User: A lone tryptophan sits in a loop at the edge of a largely helical site on an ESAT-6-like protein from Bacillota. I have that target and a minibinder for it.

Target: MARSITVDPAKLETASTRIDQQAADYERLYRQLFTEVDGMGAAWQGVDNVAFVNQIKGFTDDFERMTKLMRDYSEYLKMSAKTYRETQTEIANQAKRLTN

Starting binder: MKRIERIMRQLEKIWDIAEIVIEDIEDVDPDIKPDTDGNDDDDSDDDEFPPADDLIEEIAELWKKLRRNIFKFFRRARR

Structure prediction before any mutation:
């Protein structure tokens, strides 16, 4: 089988960085959302605003968990790239030993 | 009114980022299976490296939960 299934460590590191940046943007956006919602609470105008604010605040745990999962996956990719680089280095060292 | 529209746009952007992350995960690991098949008793625990499938499944399940709940929120807010 000549099809490459080898994971490219550089692609893993690039994806790790991209996902970490997206997690930071995700967190920044939902924090901005909560700030906007808190401003609505301070300018309270009716029962419908209470239900609206409460529903958005009900997303808090899910947003925080999604951010953590994105960062955990980014770390997984980073560690996977490190492992693949160490394996490639060991293979190269063994090849040097076999050659004069 | 205008605040509610801004909040709904912010929710859409938040949802879009999660979708982009899922697409990025699928591009890096084409063996990703975001669906839960419910076969927990068929667990063999002989993974070669850290359990990325668990992370991906949690991300996919949470994304589907948020998508459903945000979509219900959009329908209610438009009434």
């Amino acid at each position: 089988m000549a099809r490459s299934i080898t994971v490219d460590p550089a692609k893993l590191e690039t994806a790790s960085t991209r996902i970490d940046q997206q997690a930071a943007d995700y967190e920044r956006l939902y924090r901005q959302l909560f700030t906007e919602v808190d401003g609505m609470g301070a300018a309270w105008q009716g029962v419908d605003n209470v239900a609206f604010v409460n529903q958005i605040k009900g997303f808090t745990d899910d947003f925080e968990r999604m951010t953590k999962l994105m960062r955990d996956y980014s770390e997984y990719l980073k560690m996977s790239a490190k492992t693949y680089r160490e394996t490639q280095t060991e293979i190269a060292n063994q090849a040097k030993r076999l050659t004069n | 009114m205008k605040r509610i529209e801004r909040i709904m746009r912010q929710l859409e952007k938040i949802w879009d980022i999660a979708e982009i992350v899922i697409e990025d995960i699928e591009d890096v690991d084409p063996d990703i299976k975001p669906d839960t098949d419910g076969n927990d008793d068929d667990d063999s625990d002989d993974d070669e490296f850290p359990p990325a499938d668990d992370l991906i499944e949690e991300i996919a399940e949470l994304w589907k939960k948020l998508r459903r709940n945000i979509f219900k929120f959009f329908r209610r807010a438009r009434r």

How do they fit together?

Model: The binder lays two helices along a nonpolar stretch of the target, with salt bridges at the margins. The complexes are computer models, and every binding outcome is a prediction drawn from them.

User: Take the starting binder as the current lead. What about glutamate in place of Gln10 and histidine in place of Leu66?

Model: The predicted effect is negative. Glu10 gives up glutamine's contact with target Leu33 and brings a like charge near target Glu36. His66 gains a hydrogen bond to target Tyr26, but puts a polar ring against target Phe63. Either edit could be costly.

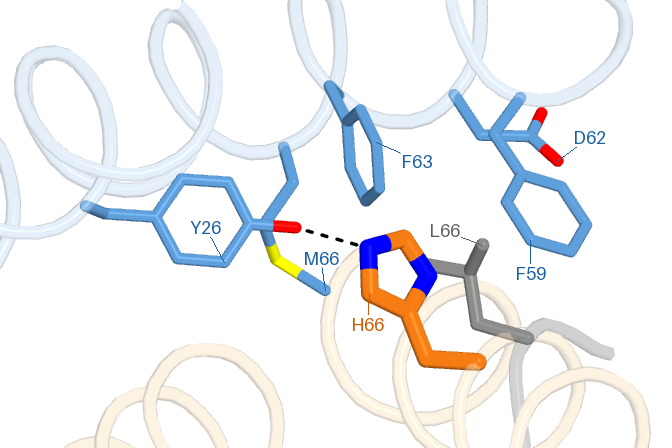
Histidine in place of Leu66 near target Tyr26 and Phe63, with the old side chain gray, the new orange and target residues blue. In every panel, a dashed line is a polar contact in that particular model; some don't hold up in repeat predictions, and the text doesn't count them.

User: And lysine in place of Val21, arginine in place of Asp24, valine in place of Phe49 and tyrosine in place of Phe73?

Model: This mutant is expected to reduce affinity, and it has no reliable modeled pose, so its contacts are unknown. In the current lead, Val21 touches target Met70 and Asp24 pairs with target Arg18. Positive charges might suit neither spot.

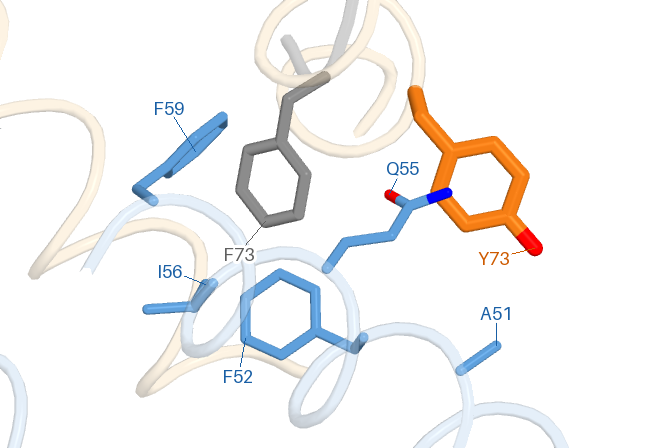
Tyrosine in place of Phe73, overlaid on the earlier pose near target Phe52, Gln55 and Ile56.

User: Suppose we put alanine in place of Arg3, histidine in place of Phe49, isoleucine in place of Leu66 and alanine in place of Ile70.

Model: The predicted effect is negative. Ala3 still reaches target Met40, but His49 loses target Tyr76, Ile66 trades target Phe63 for Met66, and Ala70 falls short of target Phe59. Thinner cover over those aromatic rings is a plausible cause.

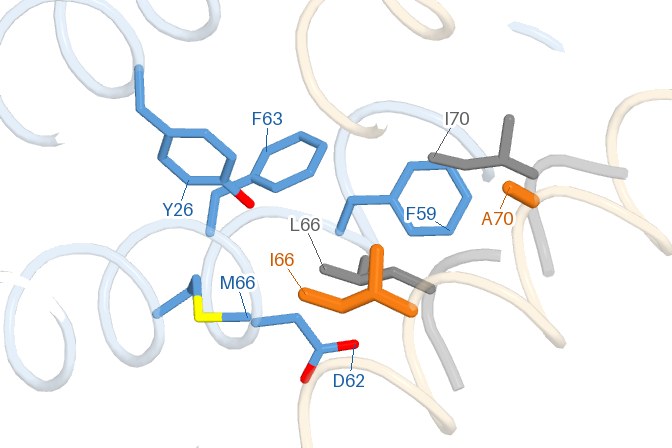
Isoleucine in place of Leu66 and alanine in place of Ile70, near target Phe59, Phe63 and Met66.

User: How about glutamate in place of Ala18 and proline in place of Asp43?

Model: They are expected to reduce affinity. The binder shifts, with Ile4 leaving target Phe52 and Arg6 losing its salt bridge to target Glu36. Position 43 makes no lasting contact either way. Glu18, like the alanine, only grazes target Met70, but a larger, charged group may fit poorly there.

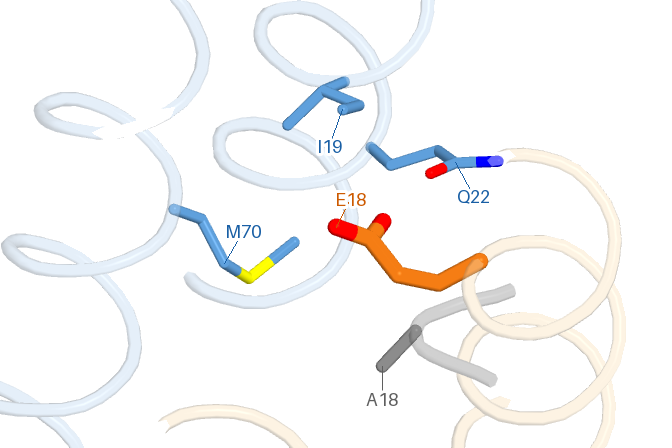
Glutamate in place of Ala18 near target Gln22 and Met70, with the old binder overlaid on the new pose.

User: What happens with glutamine in place of Asp29, methionine in place of both Ile59 and Leu66, and isoleucine in place of Phe73?

Model: The predicted effect is positive, and this mutant becomes the current lead. Gln29 makes a new hydrogen bond to target Tyr73. Binder Met59 adds target Met66 to its contacts, binder Met66 adds target Phe59, and Ile73 exchanges target Ile56 for Phe59. Flexible methionines may fill this nonpolar surface better, though no edit can be credited alone.

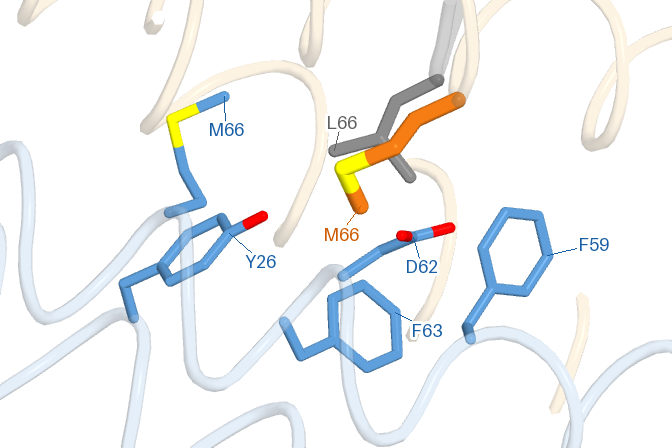
Methionine in place of Leu66, near target Phe59, Asp62 and Phe63.

User: Now try glutamate in place of Asp24, isoleucine in place of Gln29, glutamate in place of Ile32 and asparagine in place of Leu55.

Model: Together they are expected to reduce affinity. Glu24 keeps the salt bridge to target Arg18, but the hydrogen bonds from positions 24 and 29 to target Gln22 and Tyr73 disappear. Glu32 lets go of target Leu12 and Tyr76, and Asn55 of target Asp72. Both lost hydrogen bonds and lost nonpolar packing may contribute.

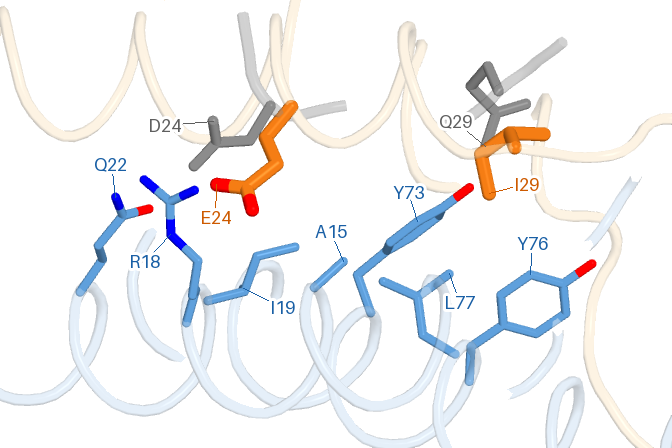
Glutamate in place of Asp24 and isoleucine in place of Gln29, near target Arg18, Gln22 and Tyr73.

User: What of asparagine in place of Met1, leucine in place of Ile17, glutamine in place of Asp24 and lysine in place of Glu58?

Model: Predicted affinity is about unchanged, so the current lead stays. Leu17 touches the same residues as isoleucine. Asn1 loses the target's loop tryptophan, Trp44, and the salt bridges from positions 24 and 58 to target Arg18 and Arg65 vanish. These contacts seem dispensable, perhaps because water competes for exposed charges.

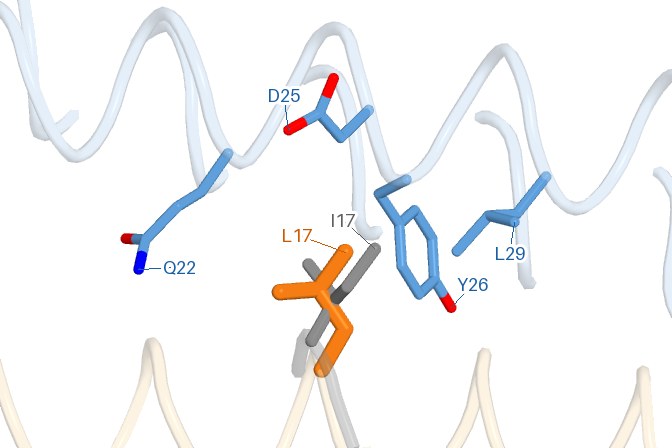
Leucine in place of Ile17, near target Gln22, Asp25 and Tyr26.

User: And tyrosine in place of Ile17 with isoleucine in place of Leu55?

Model: This pair is expected to enhance affinity, and is carried forward in the current lead. Tyr17 keeps the old contacts, reaches target Leu29 and hydrogen-bonds to target Asp25. A ring with a polar tip plausibly suits that mixed surface. Ile55 adds target Leu69, and binder Leu11 moves from target Leu33 to Phe59 and Phe63. Either edit may be responsible.

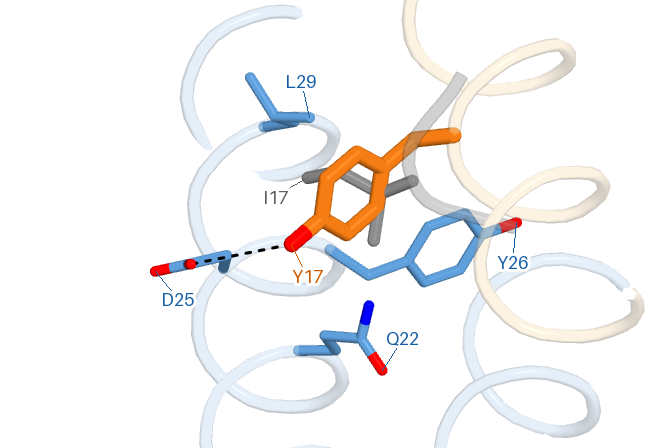
Tyrosine in place of Ile17, near target Asp25, Tyr26 and Leu29.

User: Consider histidine in place of Arg6, isoleucine in place of Gln10, glutamine in place of Ala52 and phenylalanine in place of Arg79.

Model: The predicted effect is strongly negative. His6 replaces the salt bridge to target Glu36 with a hydrogen bond, while Ile10 sets a nonpolar group against that same acid. Gln52 loses target Tyr73, and position 79 stays clear of the target. Poorer pairing of Glu36 is one possible explanation.

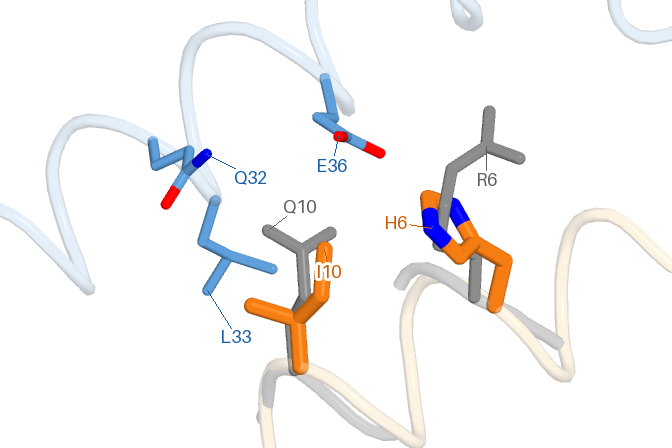
Isoleucine in place of Gln10 and histidine in place of Arg6, near target Leu33 and Glu36.

User: What about arginine in place of Gln10, phenylalanine in place of Leu11, alanine in place of Val21 and glutamate in place of Arg76?

Model: Expect a sharp reduction in affinity. Yet Arg10 gains a salt bridge to target Glu36, Phe11 adds target Leu33 and Ile56, and positions 21 and 76 keep their partners. Elsewhere, binder Ile7, Met8 and Tyr17 lose target Ile56, Phe52 and Gln22, respectively. The bulky ring may crowd the interface, but the contacts leave the cause uncertain.

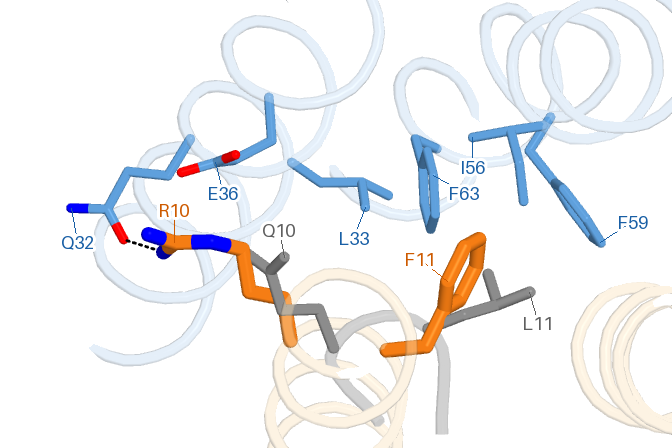
Phenylalanine in place of Leu11 and arginine in place of Gln10, near target Leu33, Glu36 and Phe59.

User: How does leucine in place of Tyr17 fare, with glutamate in place of Ile20?

Model: The predicted effect is negative. Leu17 loses target Leu29 and the hydrogen bond to target Asp25, and binder Leu11 comes away from target Phe59 and Phe63. Position 20 only brushes target Gln22 either way. This fits a useful role for tyrosine, although Glu20 also adds charge in the region of target Asp25.

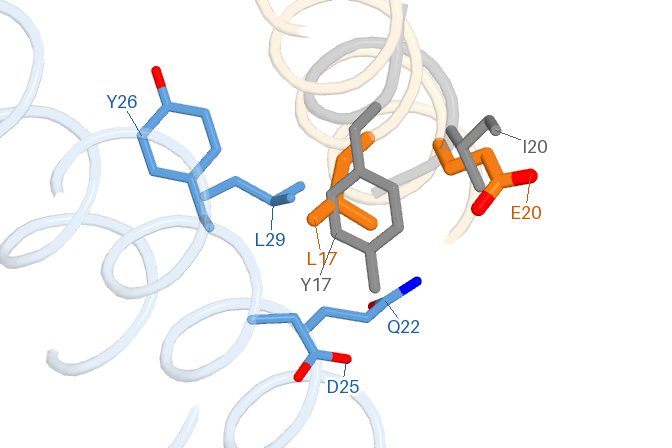
Leucine in place of Tyr17 and glutamate in place of Ile20, near target Gln22, Asp25 and Leu29.

User: Take proline in place of Asp43 and glycine in place of Ala52.

Model: The predicted effect is neutral, leaving the current lead as it is. Loop position 43 remains off the interface. Gly52 only skims target Tyr73 and Tyr76, where alanine rests against both, while binder Ile32 trades target Leu12 for a backbone hydrogen bond to target Tyr84. Alanine's methyl group apparently matters little.

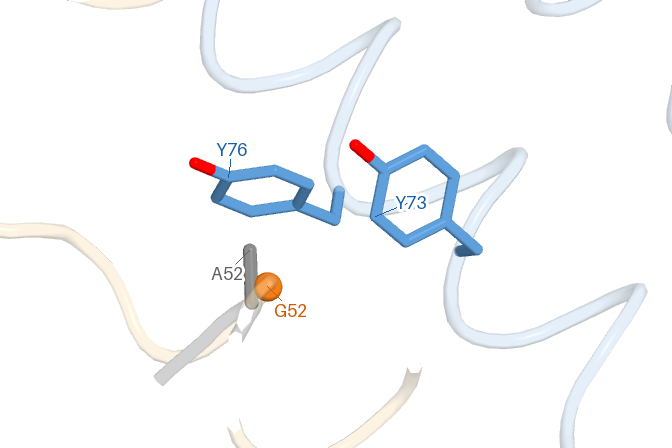
Glycine in place of Ala52, near target Tyr73 and Tyr76.

User: And isoleucine in place of Arg6, tyrosine in place of Ile7, phenylalanine in place of Tyr17 and proline in place of Arg76?

Model: This mutant is expected to reduce affinity greatly. The pose moves, and Tyr7 lacks isoleucine's contacts with target Val37, Met40, Phe52 and Ile56, suggesting that the ring doesn't fit that pocket. Ile6 cannot pair with target Glu36, Phe17 retains only target Gln22, and Pro76 loses a marginal contact. The blame may be shared.

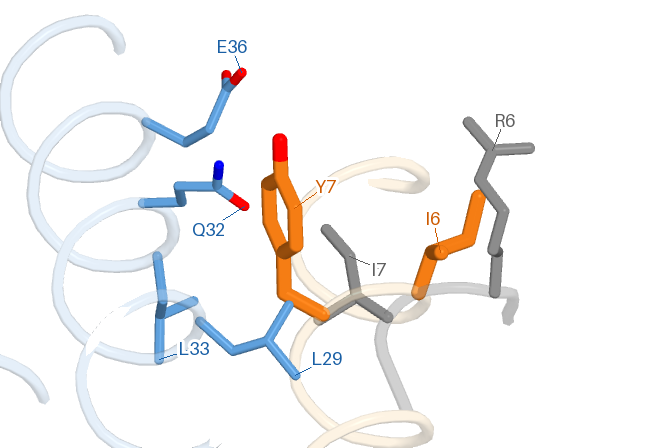
Tyrosine in place of Ile7 and isoleucine in place of Arg6, near target Leu33 and Glu36, with the old binder overlaid on the new pose.

User: What does alanine in place of Ile25 do, with proline in place of Asp43?

Model: The predicted effect is large and negative. Ile25 lies against target Ile19 and Tyr73, whereas alanine scarcely reaches target Tyr73 and Leu77. Since Pro43 makes no lasting contact and is tolerated alongside Gly52, a gap left at position 25 is the likelier cause.

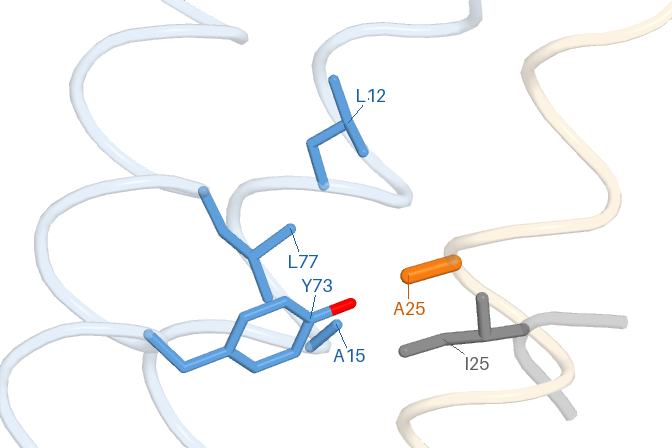
Alanine in place of Ile25 near target Tyr73 and Leu77, with the old binder overlaid on the new pose.

User: How about asparagine in place of Asp24 and valine in place of Ile73?

Model: Little change in affinity is expected, and neither edit is kept. Asn24 gives up the salt bridge to target Arg18 and the hydrogen bond to target Gln22, again suggesting that these are optional. Val73, though smaller, still meets target Phe52, Gln55 and Phe59.

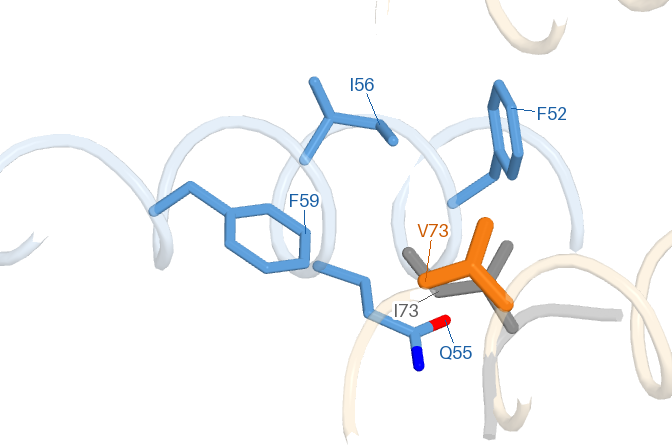
Valine in place of Ile73, near target Phe52, Gln55 and Phe59.

User: Suppose we use valine in place of Ile4, alanine in place of Pro30, lysine in place of Glu58 and serine in place of Leu62.

Model: The prediction is essentially level with the current lead, which stays. Val4 still touches target Phe52, and position 30 makes no lasting contact. Lys58 loses the salt bridge to target Arg65 but keeps target Leu69. Ser62 sheds most of leucine's packing on target Asp62, Arg65 and Met66, and binder Tyr17 loses its hydrogen bond. The contacts don't explain why this costs so little.

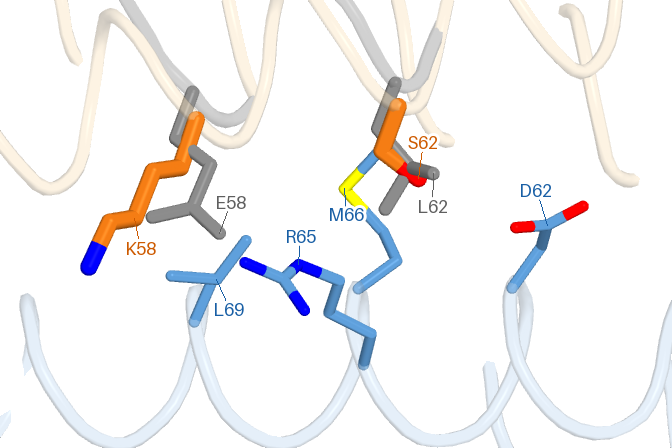
Serine in place of Leu62 and lysine in place of Glu58, near target Asp62, Arg65 and Leu69.

User: What about arginine in place of Lys13, serine in place of Val21, histidine in place of Asp31 and glycine in place of Ala52?

Model: A steep reduction in affinity is expected. The binder shifts, Arg13 loses target Leu29, and Ser21 leaves target Met70. Positions 31 and 52 make only glancing contacts. Gly52 is tolerated in another mutant, so a small polar residue replacing nonpolar Val21 is a reasonable suspect, though it is not tested alone.

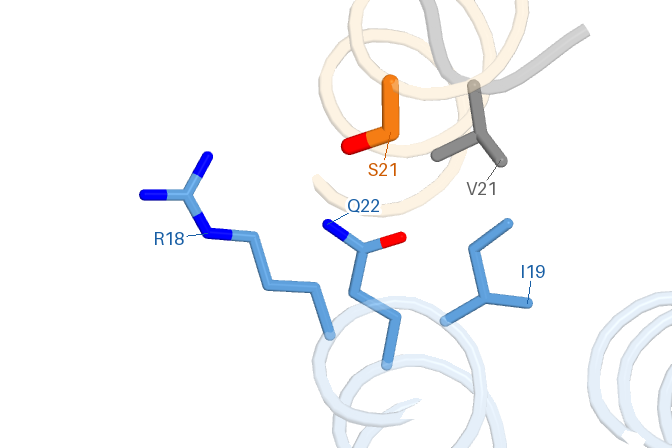
Serine in place of Val21 near target Arg18, Ile19 and Gln22, with the old binder overlaid on the new pose.

User: And leucine in place of both Ser44 and Ile70?

Model: The predicted effect is negligible, so neither is adopted. Loop position 44 stays off the target. Leu70 loosens its contact with target Phe59, while binder Leu11 trades target Phe63 for Leu33 and Ile56, which may compensate.

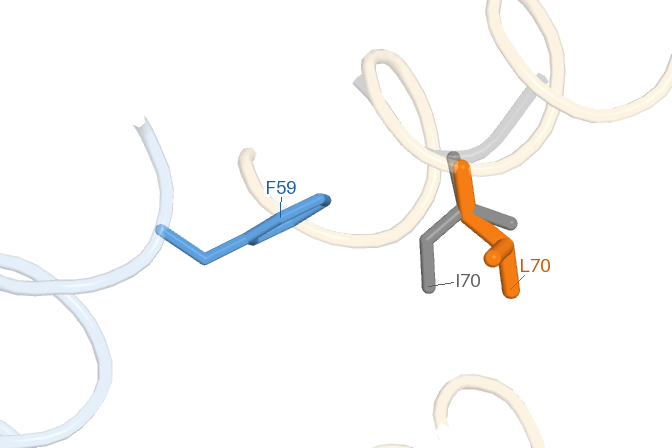
Leucine in place of Ile70, near target Phe59.

User: Which design comes out best?

Model: The one that adds Tyr17, Gln29, Ile55, Met59, Met66 and Ile73 to the starting binder. Its predicted binding is far stronger than the original's, and its interface is modeled with confidence.

Final binder: MKRIERIMRQLEKIWDYAEIVIEDIEDVQPDIKPDTDGNDDDDSDDDEFPPADDIIEEMAELWKKMRRNIFKIFRRARR

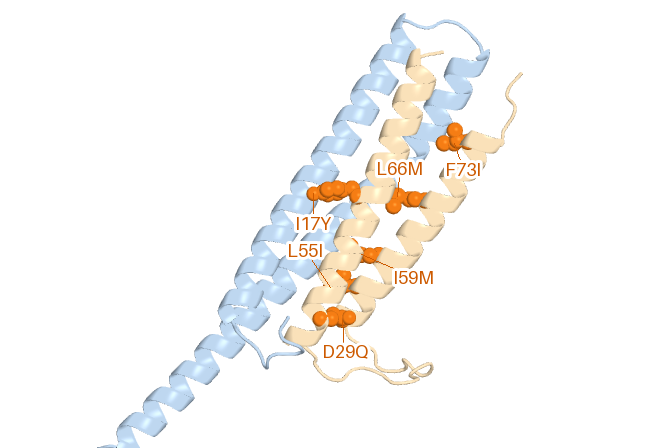
The final complex, with the target pale blue, the binder pale orange and side chains that differ from the start as orange spheres.

User: So what does this target want from a binder?

Model: The predictions favor continuous, well-fitted nonpolar packing, though the grouped edits make each position's role an inference. On the binder's first helix, that means medium-sized aliphatic side chains: Ile7 in the pocket around target Val37 and Phe52, Leu11 and Ile14 by target Phe63, Val21 on target Met70 and Ile25 between target Ile19 and Tyr73. On the second, Ile55 and Met59 cover target Leu69, while Met66 and a branched residue at 73 cover target Phe59.

Along the rim, the models favor Tyr17 beside target Asp25 and Leu29, and Arg6 paired with target Glu36. The salt bridges from binder positions 24 and 58 appear optional.

The predictions argue against aromatic rings at binder positions 7 and 11, acids at 10, 18 and 32, and small or polar replacements at 21 and 25.